An antibody Fv against the ribosomal silencing factor RsfS

The starting design was an antibody Fv of 237 residues, modelled against RsfS from the Cyanobacteriota/Melainabacteria group. Its VH loops lay across the target's strands and neighbouring loops, while VL sat along a helical stretch near the C-terminus. All structures and binding outcomes here were computed, and none was measured in an experiment.

Target sequence: MRTKVSTEKIVEAVIAAAEAKQAVDLVMVDVRKNSAVTDYIVICSGESTPQIRAIEKAVDDELRKKNIKQFRWEGVTGSGWVILDLGSIVVHVMDESERKYYNLEGLWGKDAIIYHY

Starting design: VH: QVQLQQSGPRLVRPSQTLSLTCAISGDSITNRKYYWSWIRQSPSRGLEWLGRTYYHYGWNNDYAVSVKSRITVNPDTSRNQFTLQLNSVTPEDTALYYCARGGNFLFRLLFQAFFYWGQGTLVTVSS VL: QSALTQPASVSGSPGQSITISCTGTSSDVGYGHFVNWYQQHPDKAPKVLLYENSKRPSGVSSRFSGSKSGNTASLTISGLQAEDQADYHCSSLDDSLRNVFGGGTKLTVL

Co-folded model of the target and the binder:
Amino acid sequence: MRTKVSTEKIVEAVIAAAEAKQAVDLVMVDVRKNSAVTDYIVICSGESTPQIRAIEKAVDDELRKKNIKQFRWEGVTGSGWVILDLGSIVVHVMDESERKYYNLEGLWGKDAIIYHY
Amino acid sequence: QVQLQQSGPRLVRPSQTLSLTCAISGDSITNRKYYWSWIRQSPSRGLEWLGRTYYHYGWNNDYAVSVKSRITVNPDTSRNQFTLQLNSVTPEDTALYYCARGGNFLFRLLFQAFFYWGQGTLVTVSS
Amino acid sequence: QSALTQPASVSGSPGQSITISCTGTSSDVGYGHFVNWYQQHPDKAPKVLLYENSKRPSGVSSRFSGSKSGNTASLTISGLQAEDQADYHCSSLDDSLRNVFGGGTKLTVL
Repeated sequence: MRTKVSTEKIVEAVIAAAEAKQAVDLVMVDVRKNSAVTDYIVICSGESTPQIRAIEKAVDDELRKKNIKQFRWEGVTGSGWVILDLGSIVVHVMDESERKYYNLEGLWGKDAIIYHY
Repeated sequence: QVQLQQSGPRLVRPSQTLSLTCAISGDSITNRKYYWSWIRQSPSRGLEWLGRTYYHYGWNNDYAVSVKSRITVNPDTSRNQFTLQLNSVTPEDTALYYCARGGNFLFRLLFQAFFYWGQGTLVTVSS
Repeated sequence: QSALTQPASVSGSPGQSITISCTGTSSDVGYGHFVNWYQQHPDKAPKVLLYENSKRPSGVSSRFSGSKSGNTASLTISGLQAEDQADYHCSSLDDSLRNVFGGGTKLTVL
């Protein structure tokens, strides 16, 4: 990345994009004390494949506005779980069943600060 | 086809450094989807994960608590390999050593098992 | 010293079903954690048998099944065959993102 946009401003943009598409149970986990791998994990749900796709696109649009151009979503939108790794930020968009099964908040949220939106 | 080929000495004297190398073919050590681990096996302790190296916006390492003070796992991107160094060995470090590839937690692959293992290297620590 | 507890040995006759347990804690096997199982024949590296508690890789027989309840994961082998005689290991990723293994179970086919 060649932009000087702060990690916190990128997180704020991701959160706003997900909120604009009515993402369900939108949380951010601050893992800076718990993990050397990333700083923030954003987790949210979509209630349908089209909504998950809309969240992906809204996030993509915000990243493009900030001149962030080297990123790739992993996973298949119809599978109910896609992941965006921005280095210091990792974004999970999951349907409700995948989210409950994998319990990422339980795994990452132990001794971490969790922000609900 | 991913393959992991191990090399290194099979006999090490007490108090010396155990050094092993794992060469990777069919994948790149910088593939951010995977972790590159060392695991050892002994009759008394079974399988024991020692540590890993991985590339995620720079090089990172995690080590087992039991060996953290003595272990280093180093990547070598130019040769597409990674090494284990275990300092100050004792006879209790005698084991069959494996390298293995595991999944990265960021890509859901964290929940996948070690699907690729090296051939194993029996290292004896003895006078 | 293994972090996860497995029985040291289990035996069964051909055609029977057997179950191998893997017991840990809420920090390594409980809710939010996933257990993998390995089969290891003599002089061979471990081979993935099951992952994510119960998922079977391509090429692994449907005779192998897995489950988890509370802090205990279970591997069930149905229709036991002579080639199932091997060591079986469970593993997981703990709360500190470290891999942990069970002590291993030697299965003898009678």

Numbering runs sequentially along each chain and follows no antibody scheme. Binder residues are marked VH or VL, and unmarked residues belong to the target.

VH Y54, VH H56, VH F105 and VH L106 gathered around V37. Salt bridges joined VH R32 to D85, VH K33 to E74 and VH R108 to E98. On the helical side, VL F34 lay against Y101 and Y102, VL L97 met W108, and VL D95 paired with K110.

Trial 1 made the edit VH K33→Y, replacing a lysine that paired with E74 but also sat near the like charge of R72. The variant was predicted to bind worse, and the starting design remained the current lead. No reliable pose emerged, so the cause was uncertain. In this background, losing the salt bridge may have outweighed any relief from repulsion.

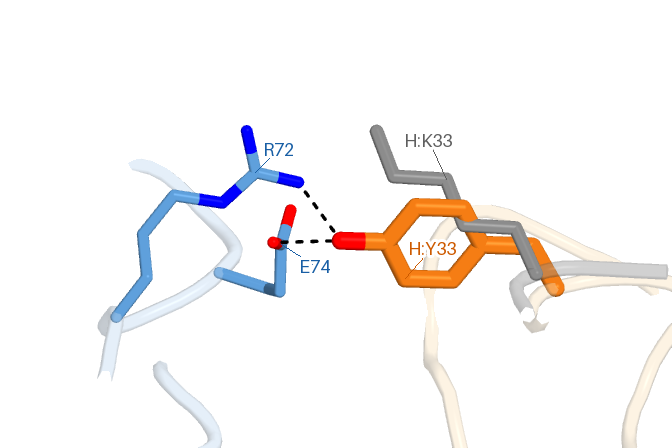
VH K33→Y beside R72 and E74, with the old side chain gray, the new one orange and target residues blue. Throughout, dashed lines are the polar contacts of just the one model drawn; some don't hold up in repeat predictions, and the text doesn't count them.

Trial 2 combined VH N60→L + VL H33→Y. The asparagine had only grazed A36, and the histidine had scarcely reached L107 and K110. The result was a predicted gain, and both edits were carried forward. The leucine joined the group around V37, the tyrosine rested on L107, and VL Y31 left N103 to hydrogen-bond with the backbone of G106. Better cover for two hydrophobic target residues probably helped, though neither edit was tested alone.

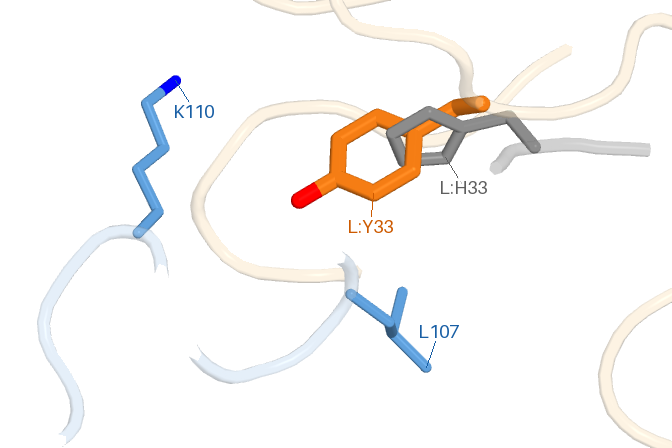
VL H33→Y with target residues L107 and K110.

Trial 3 tested VH H56→Y in CDR-H2. The histidine touched V37, D85 and G87, with hydrogen bonds to D85 and the V37 backbone. Predicted binding was essentially unchanged, and the edit was not kept. Tyrosine held the same neighbours and the D85 bond, but its backbone partner became G87, while VH Y57 shifted from L86 to D85. This looked like an even exchange of contacts.

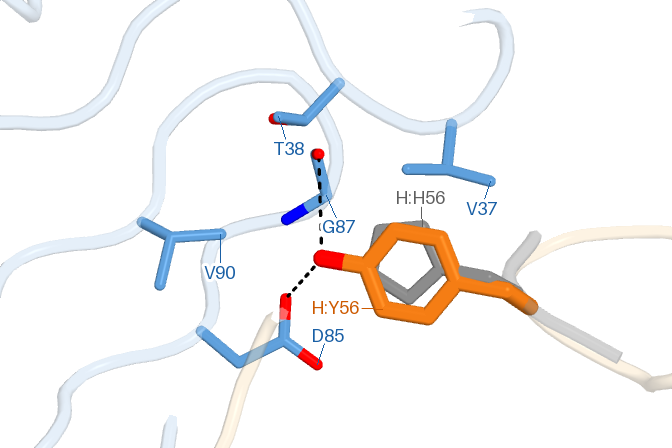
VH H56→Y among target residues V37, T38, D85, G87 and V90.

Trial 4 paired VH K33→Y + VH F111→L, changing the lysine that bridged to E74 and a phenylalanine that lay on L107. The pair was predicted to bind about as well as the current lead, which stayed in place. The tyrosine lay against E74 and hydrogen-bonded to it, whereas the leucine found no lasting contact. Elsewhere, the VH L106 backbone bonded to H92 and VH L110 reached L104. These additions may have offset the lost aromatic packing.

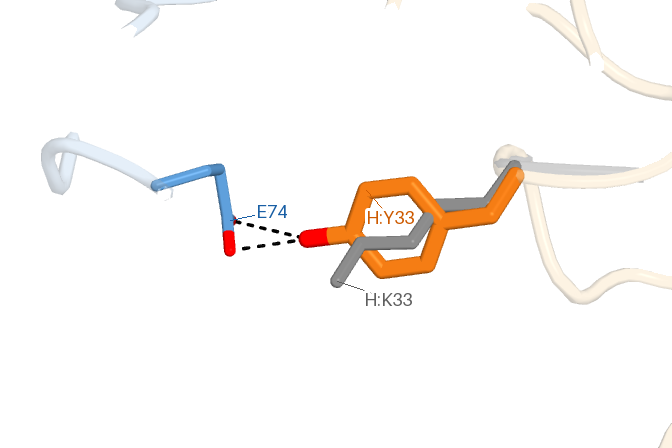
VH K33→Y next to target residue E74.

Trial 5 introduced VL E52→L in CDR-L2, where the glutamate rested against Y102. A large predicted loss followed, and the edit was dropped. The variant could not be placed on the target with confidence. A carboxylate can accept hydrogen bonds from tyrosine hydroxyls, as this one did from Y102 in the starting design, so leucine may have removed a useful polar partner.

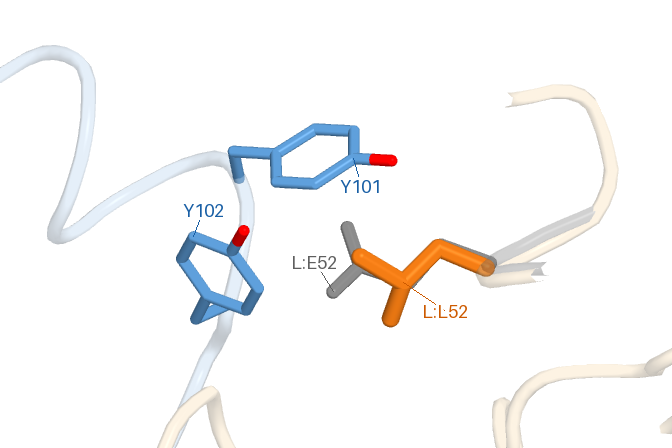
VL E52→L, laid onto the earlier design's pose, with target residues Y101 and Y102.

Trial 6 made two edits in CDR-L1, VL S27→Q + VL F34→Y. The serine brushed K110, and the phenylalanine sat against Y101 and Y102. Together they were predicted to destabilize the complex severely, and neither was kept. No dependable pose remained. The added hydroxyl might have crowded the aromatic cluster, but the longer glutamine could equally have been responsible.

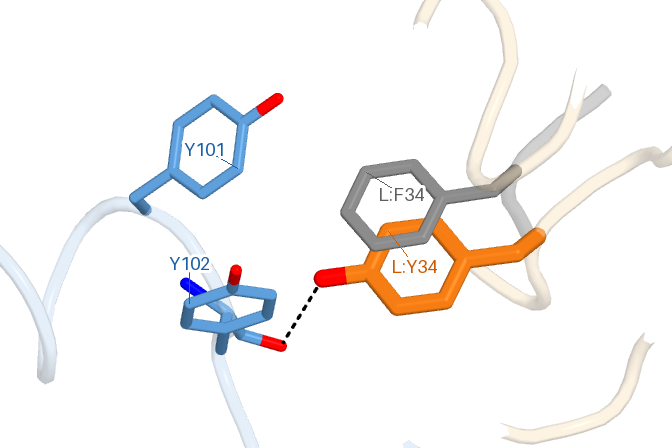
VL F34→Y beside target residues Y101 and Y102.

Trial 7 turned to CDR-H3 with VH L106→Q. This leucine nestled among V37, V90 and W108. The variant was predicted to bind far worse and was set aside. Its placement was uncertain, but a likely cause was the cost of burying a polar amide among largely hydrophobic side chains, which offer little to replace its hydrogen bonds with water.

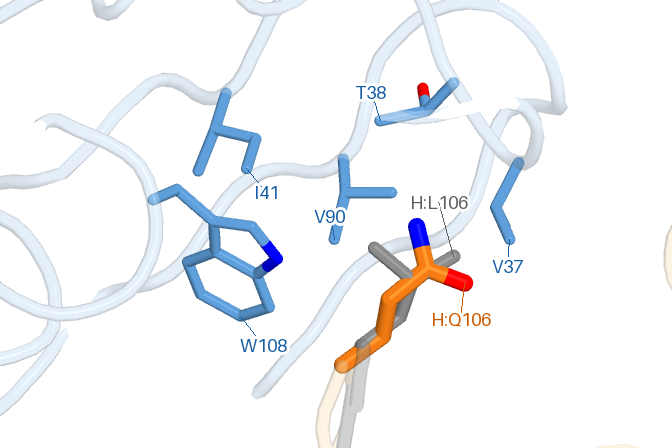
VH L106→Q among target residues V37, T38, I41, V90 and W108.

Trial 8 returned to the glutamate beside Y102 with VL E52→M. The predicted loss was large, and the current lead stood. The complex had no well-defined pose. Methionine is unbranched and more flexible than leucine, so the similar result pointed toward the missing carboxylate more than an awkward shape.

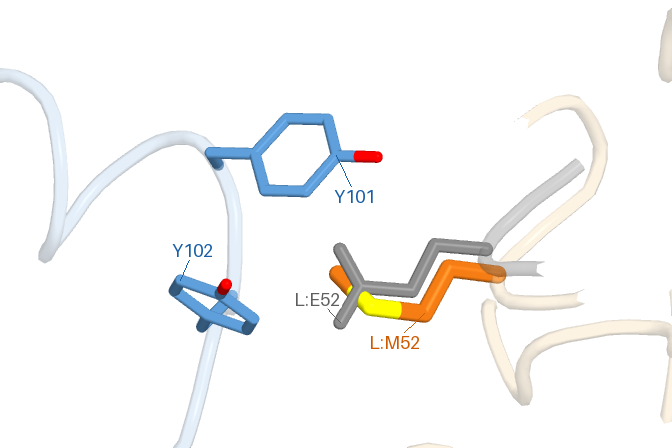
VL E52→M with target residues Y101 and Y102.

Trial 9 joined VH L110→V + VL E52→W. The leucine had no persistent target contact, and the glutamate lay on Y102. This pair was predicted to bind much worse and was discarded. It gave no trustworthy pose. A contribution from the valine could not be excluded, but the result fitted a preference for glutamate over hydrophobic side chains at VL 52.

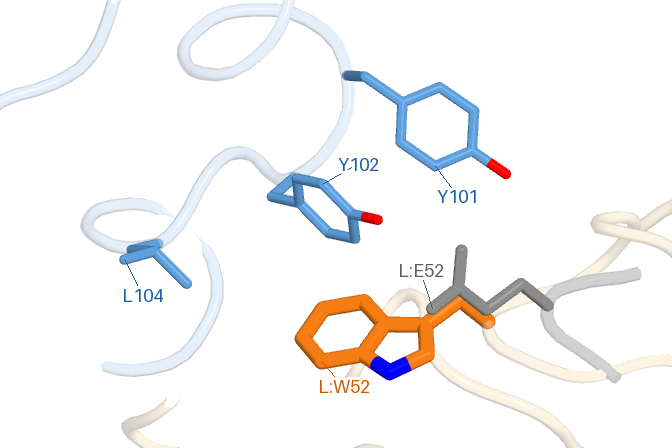
VL E52→W near target residues Y101, Y102 and L104.

Trial 10 examined VL L97→V in CDR-L3, where the leucine touched L107 and W108. The edit was predicted to destabilize the complex and was not retained. Valine made no lasting contact with the target. Although still hydrophobic, it was probably too short to reach the helix.

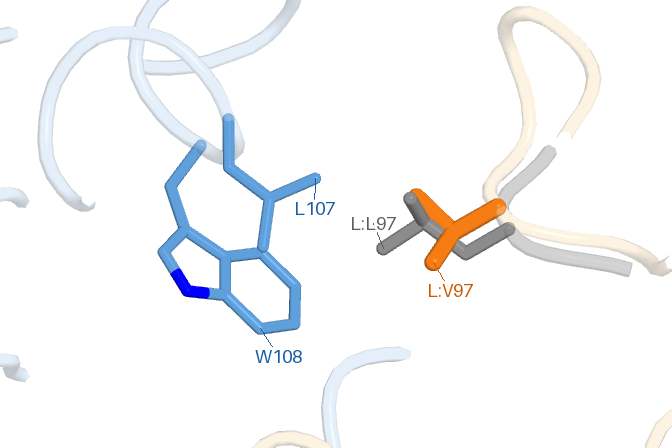
VL L97→V with target residues L107 and W108.

Trial 11 combined VH K33→Y + VH A113→P. The lysine formed its salt bridge with E74, while the alanine had no regular partner on the target. The pair was predicted to bind better and became the current lead. The tyrosine packed against E74 and hydrogen-bonded to it. The proline stayed off the target, but within its loop VH R108 gained a hydrogen bond to S79 and VH L110 met W81. Proline may have favored a useful CDR-H3 shape. Its share was not isolated, however, and the tyrosine's value may have depended on the edits around it.

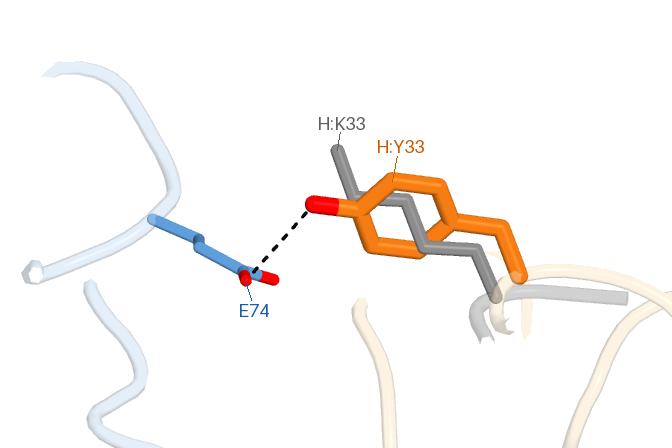
VH K33→Y and target residue E74.

Trial 12 tested VH F107→Y + VL Y33→H, the latter restoring the starting residue. The phenylalanine lay against D85 and the tyrosine against L107. Predicted binding hardly moved, so neither edit was adopted. The new VH tyrosine reached I83 and hydrogen-bonded to D85, while the histidine only skimmed L107 and K110. VL Y31 shifted back toward K100 and N103, VH F111 lost Y102, and the VL S27 backbone lost a bond to K110. A gain on the strands may have cancelled a loss on the helical side.

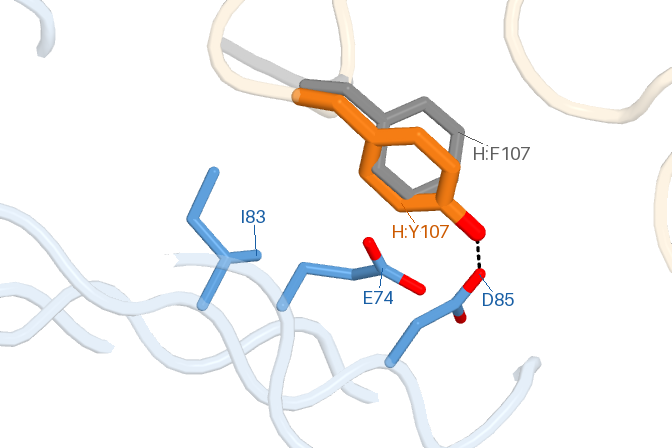
VH F107→Y beside target residues E74, I83 and D85.

Trial 13 made the edit VH G102→S at a CDR-H3 glycine with no sustained target contact. It was predicted to stabilize the complex and was carried forward. Serine made no steady contact either, and VH R32 lost a salt bridge to E74, so the contacts did not explain the result. Replacing glycine may have reduced the loop's flexibility.

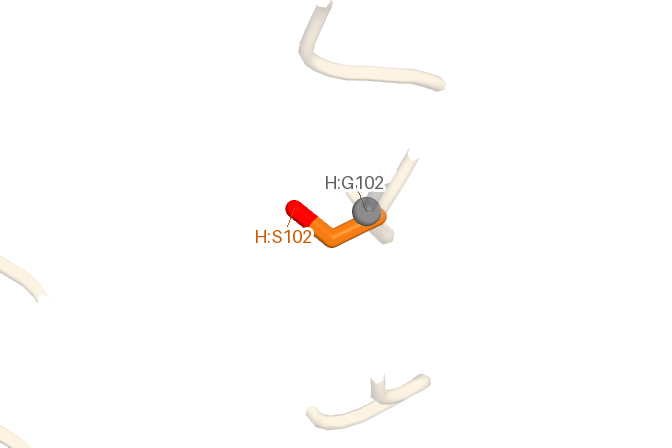
VH G102→S, with no target residue near enough to be drawn.

Trial 14 introduced VH R108→V, replacing an arginine that stretched across E74, W81 and I83. The outcome was a predicted loss, and the arginine stayed. Valine kept W81 and picked up L104 but gave up E74 and I83. The longer side chain probably suited this strand surface through its reach, perhaps helped by its positive charge near E74.

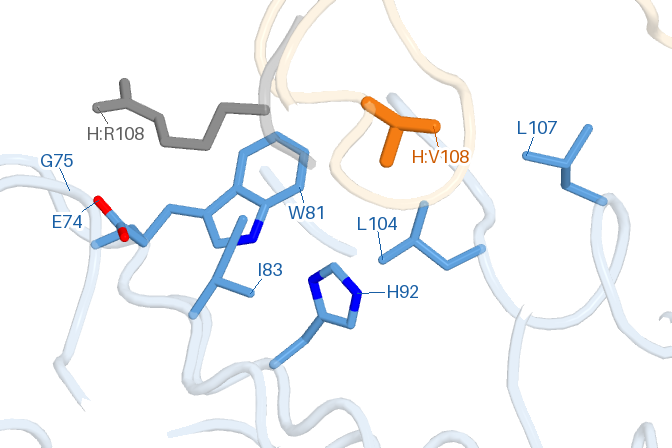
VH R108→V with target residues including E74, W81, I83 and L104.

The best design overall came from trial 13 and carried VH K33→Y + VH N60→L + VH G102→S + VH A113→P + VL H33→Y. It was predicted to bind far better than the start, with a confidently modelled interface.

Final design: VH: QVQLQQSGPRLVRPSQTLSLTCAISGDSITNRYYYWSWIRQSPSRGLEWLGRTYYHYGWLNDYAVSVKSRITVNPDTSRNQFTLQLNSVTPEDTALYYCARSGNFLFRLLFQPFFYWGQGTLVTVSS VL: QSALTQPASVSGSPGQSITISCTGTSSDVGYGYFVNWYQQHPDKAPKVLLYENSKRPSGVSSRFSGSKSGNTASLTISGLQAEDQADYHCSSLDDSLRNVFGGGTKLTVL

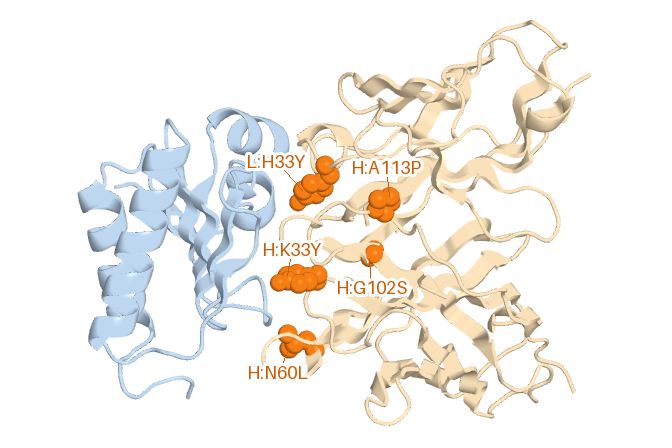
The whole final complex, with the target pale blue, the binder pale orange and side chains that differ from the start as orange spheres.

The predictions favored a binder that covered the target's hydrophobic residues with side chains long enough to reach them. VH L106 met V37, V90 and W108, and VL L97 met L107 and W108. VH L60 and VL Y33, introduced together, extended this cover, while VH F111 and VL F34 supplied aromatic rings beside Y102.

Around these sites, the predictions favored keeping the long VH R108 over W81 and I83, and the polar VL E52, which ended hydrogen-bonded to Y101. Salt bridges from VH R32 to D85 and from VL D95 to K110 were present at both start and finish but went untested. VH 56 accepted histidine or tyrosine, and CDR-H3 benefited from serine at VH 102 even without direct contact. The predictions argued against hydrophobic replacements at VL 52, a polar amide at VH 106, shortening VL 97 or VH 108 to valine, the pair VL S27→Q + VL F34→Y, and VH K33→Y alone in the starting design.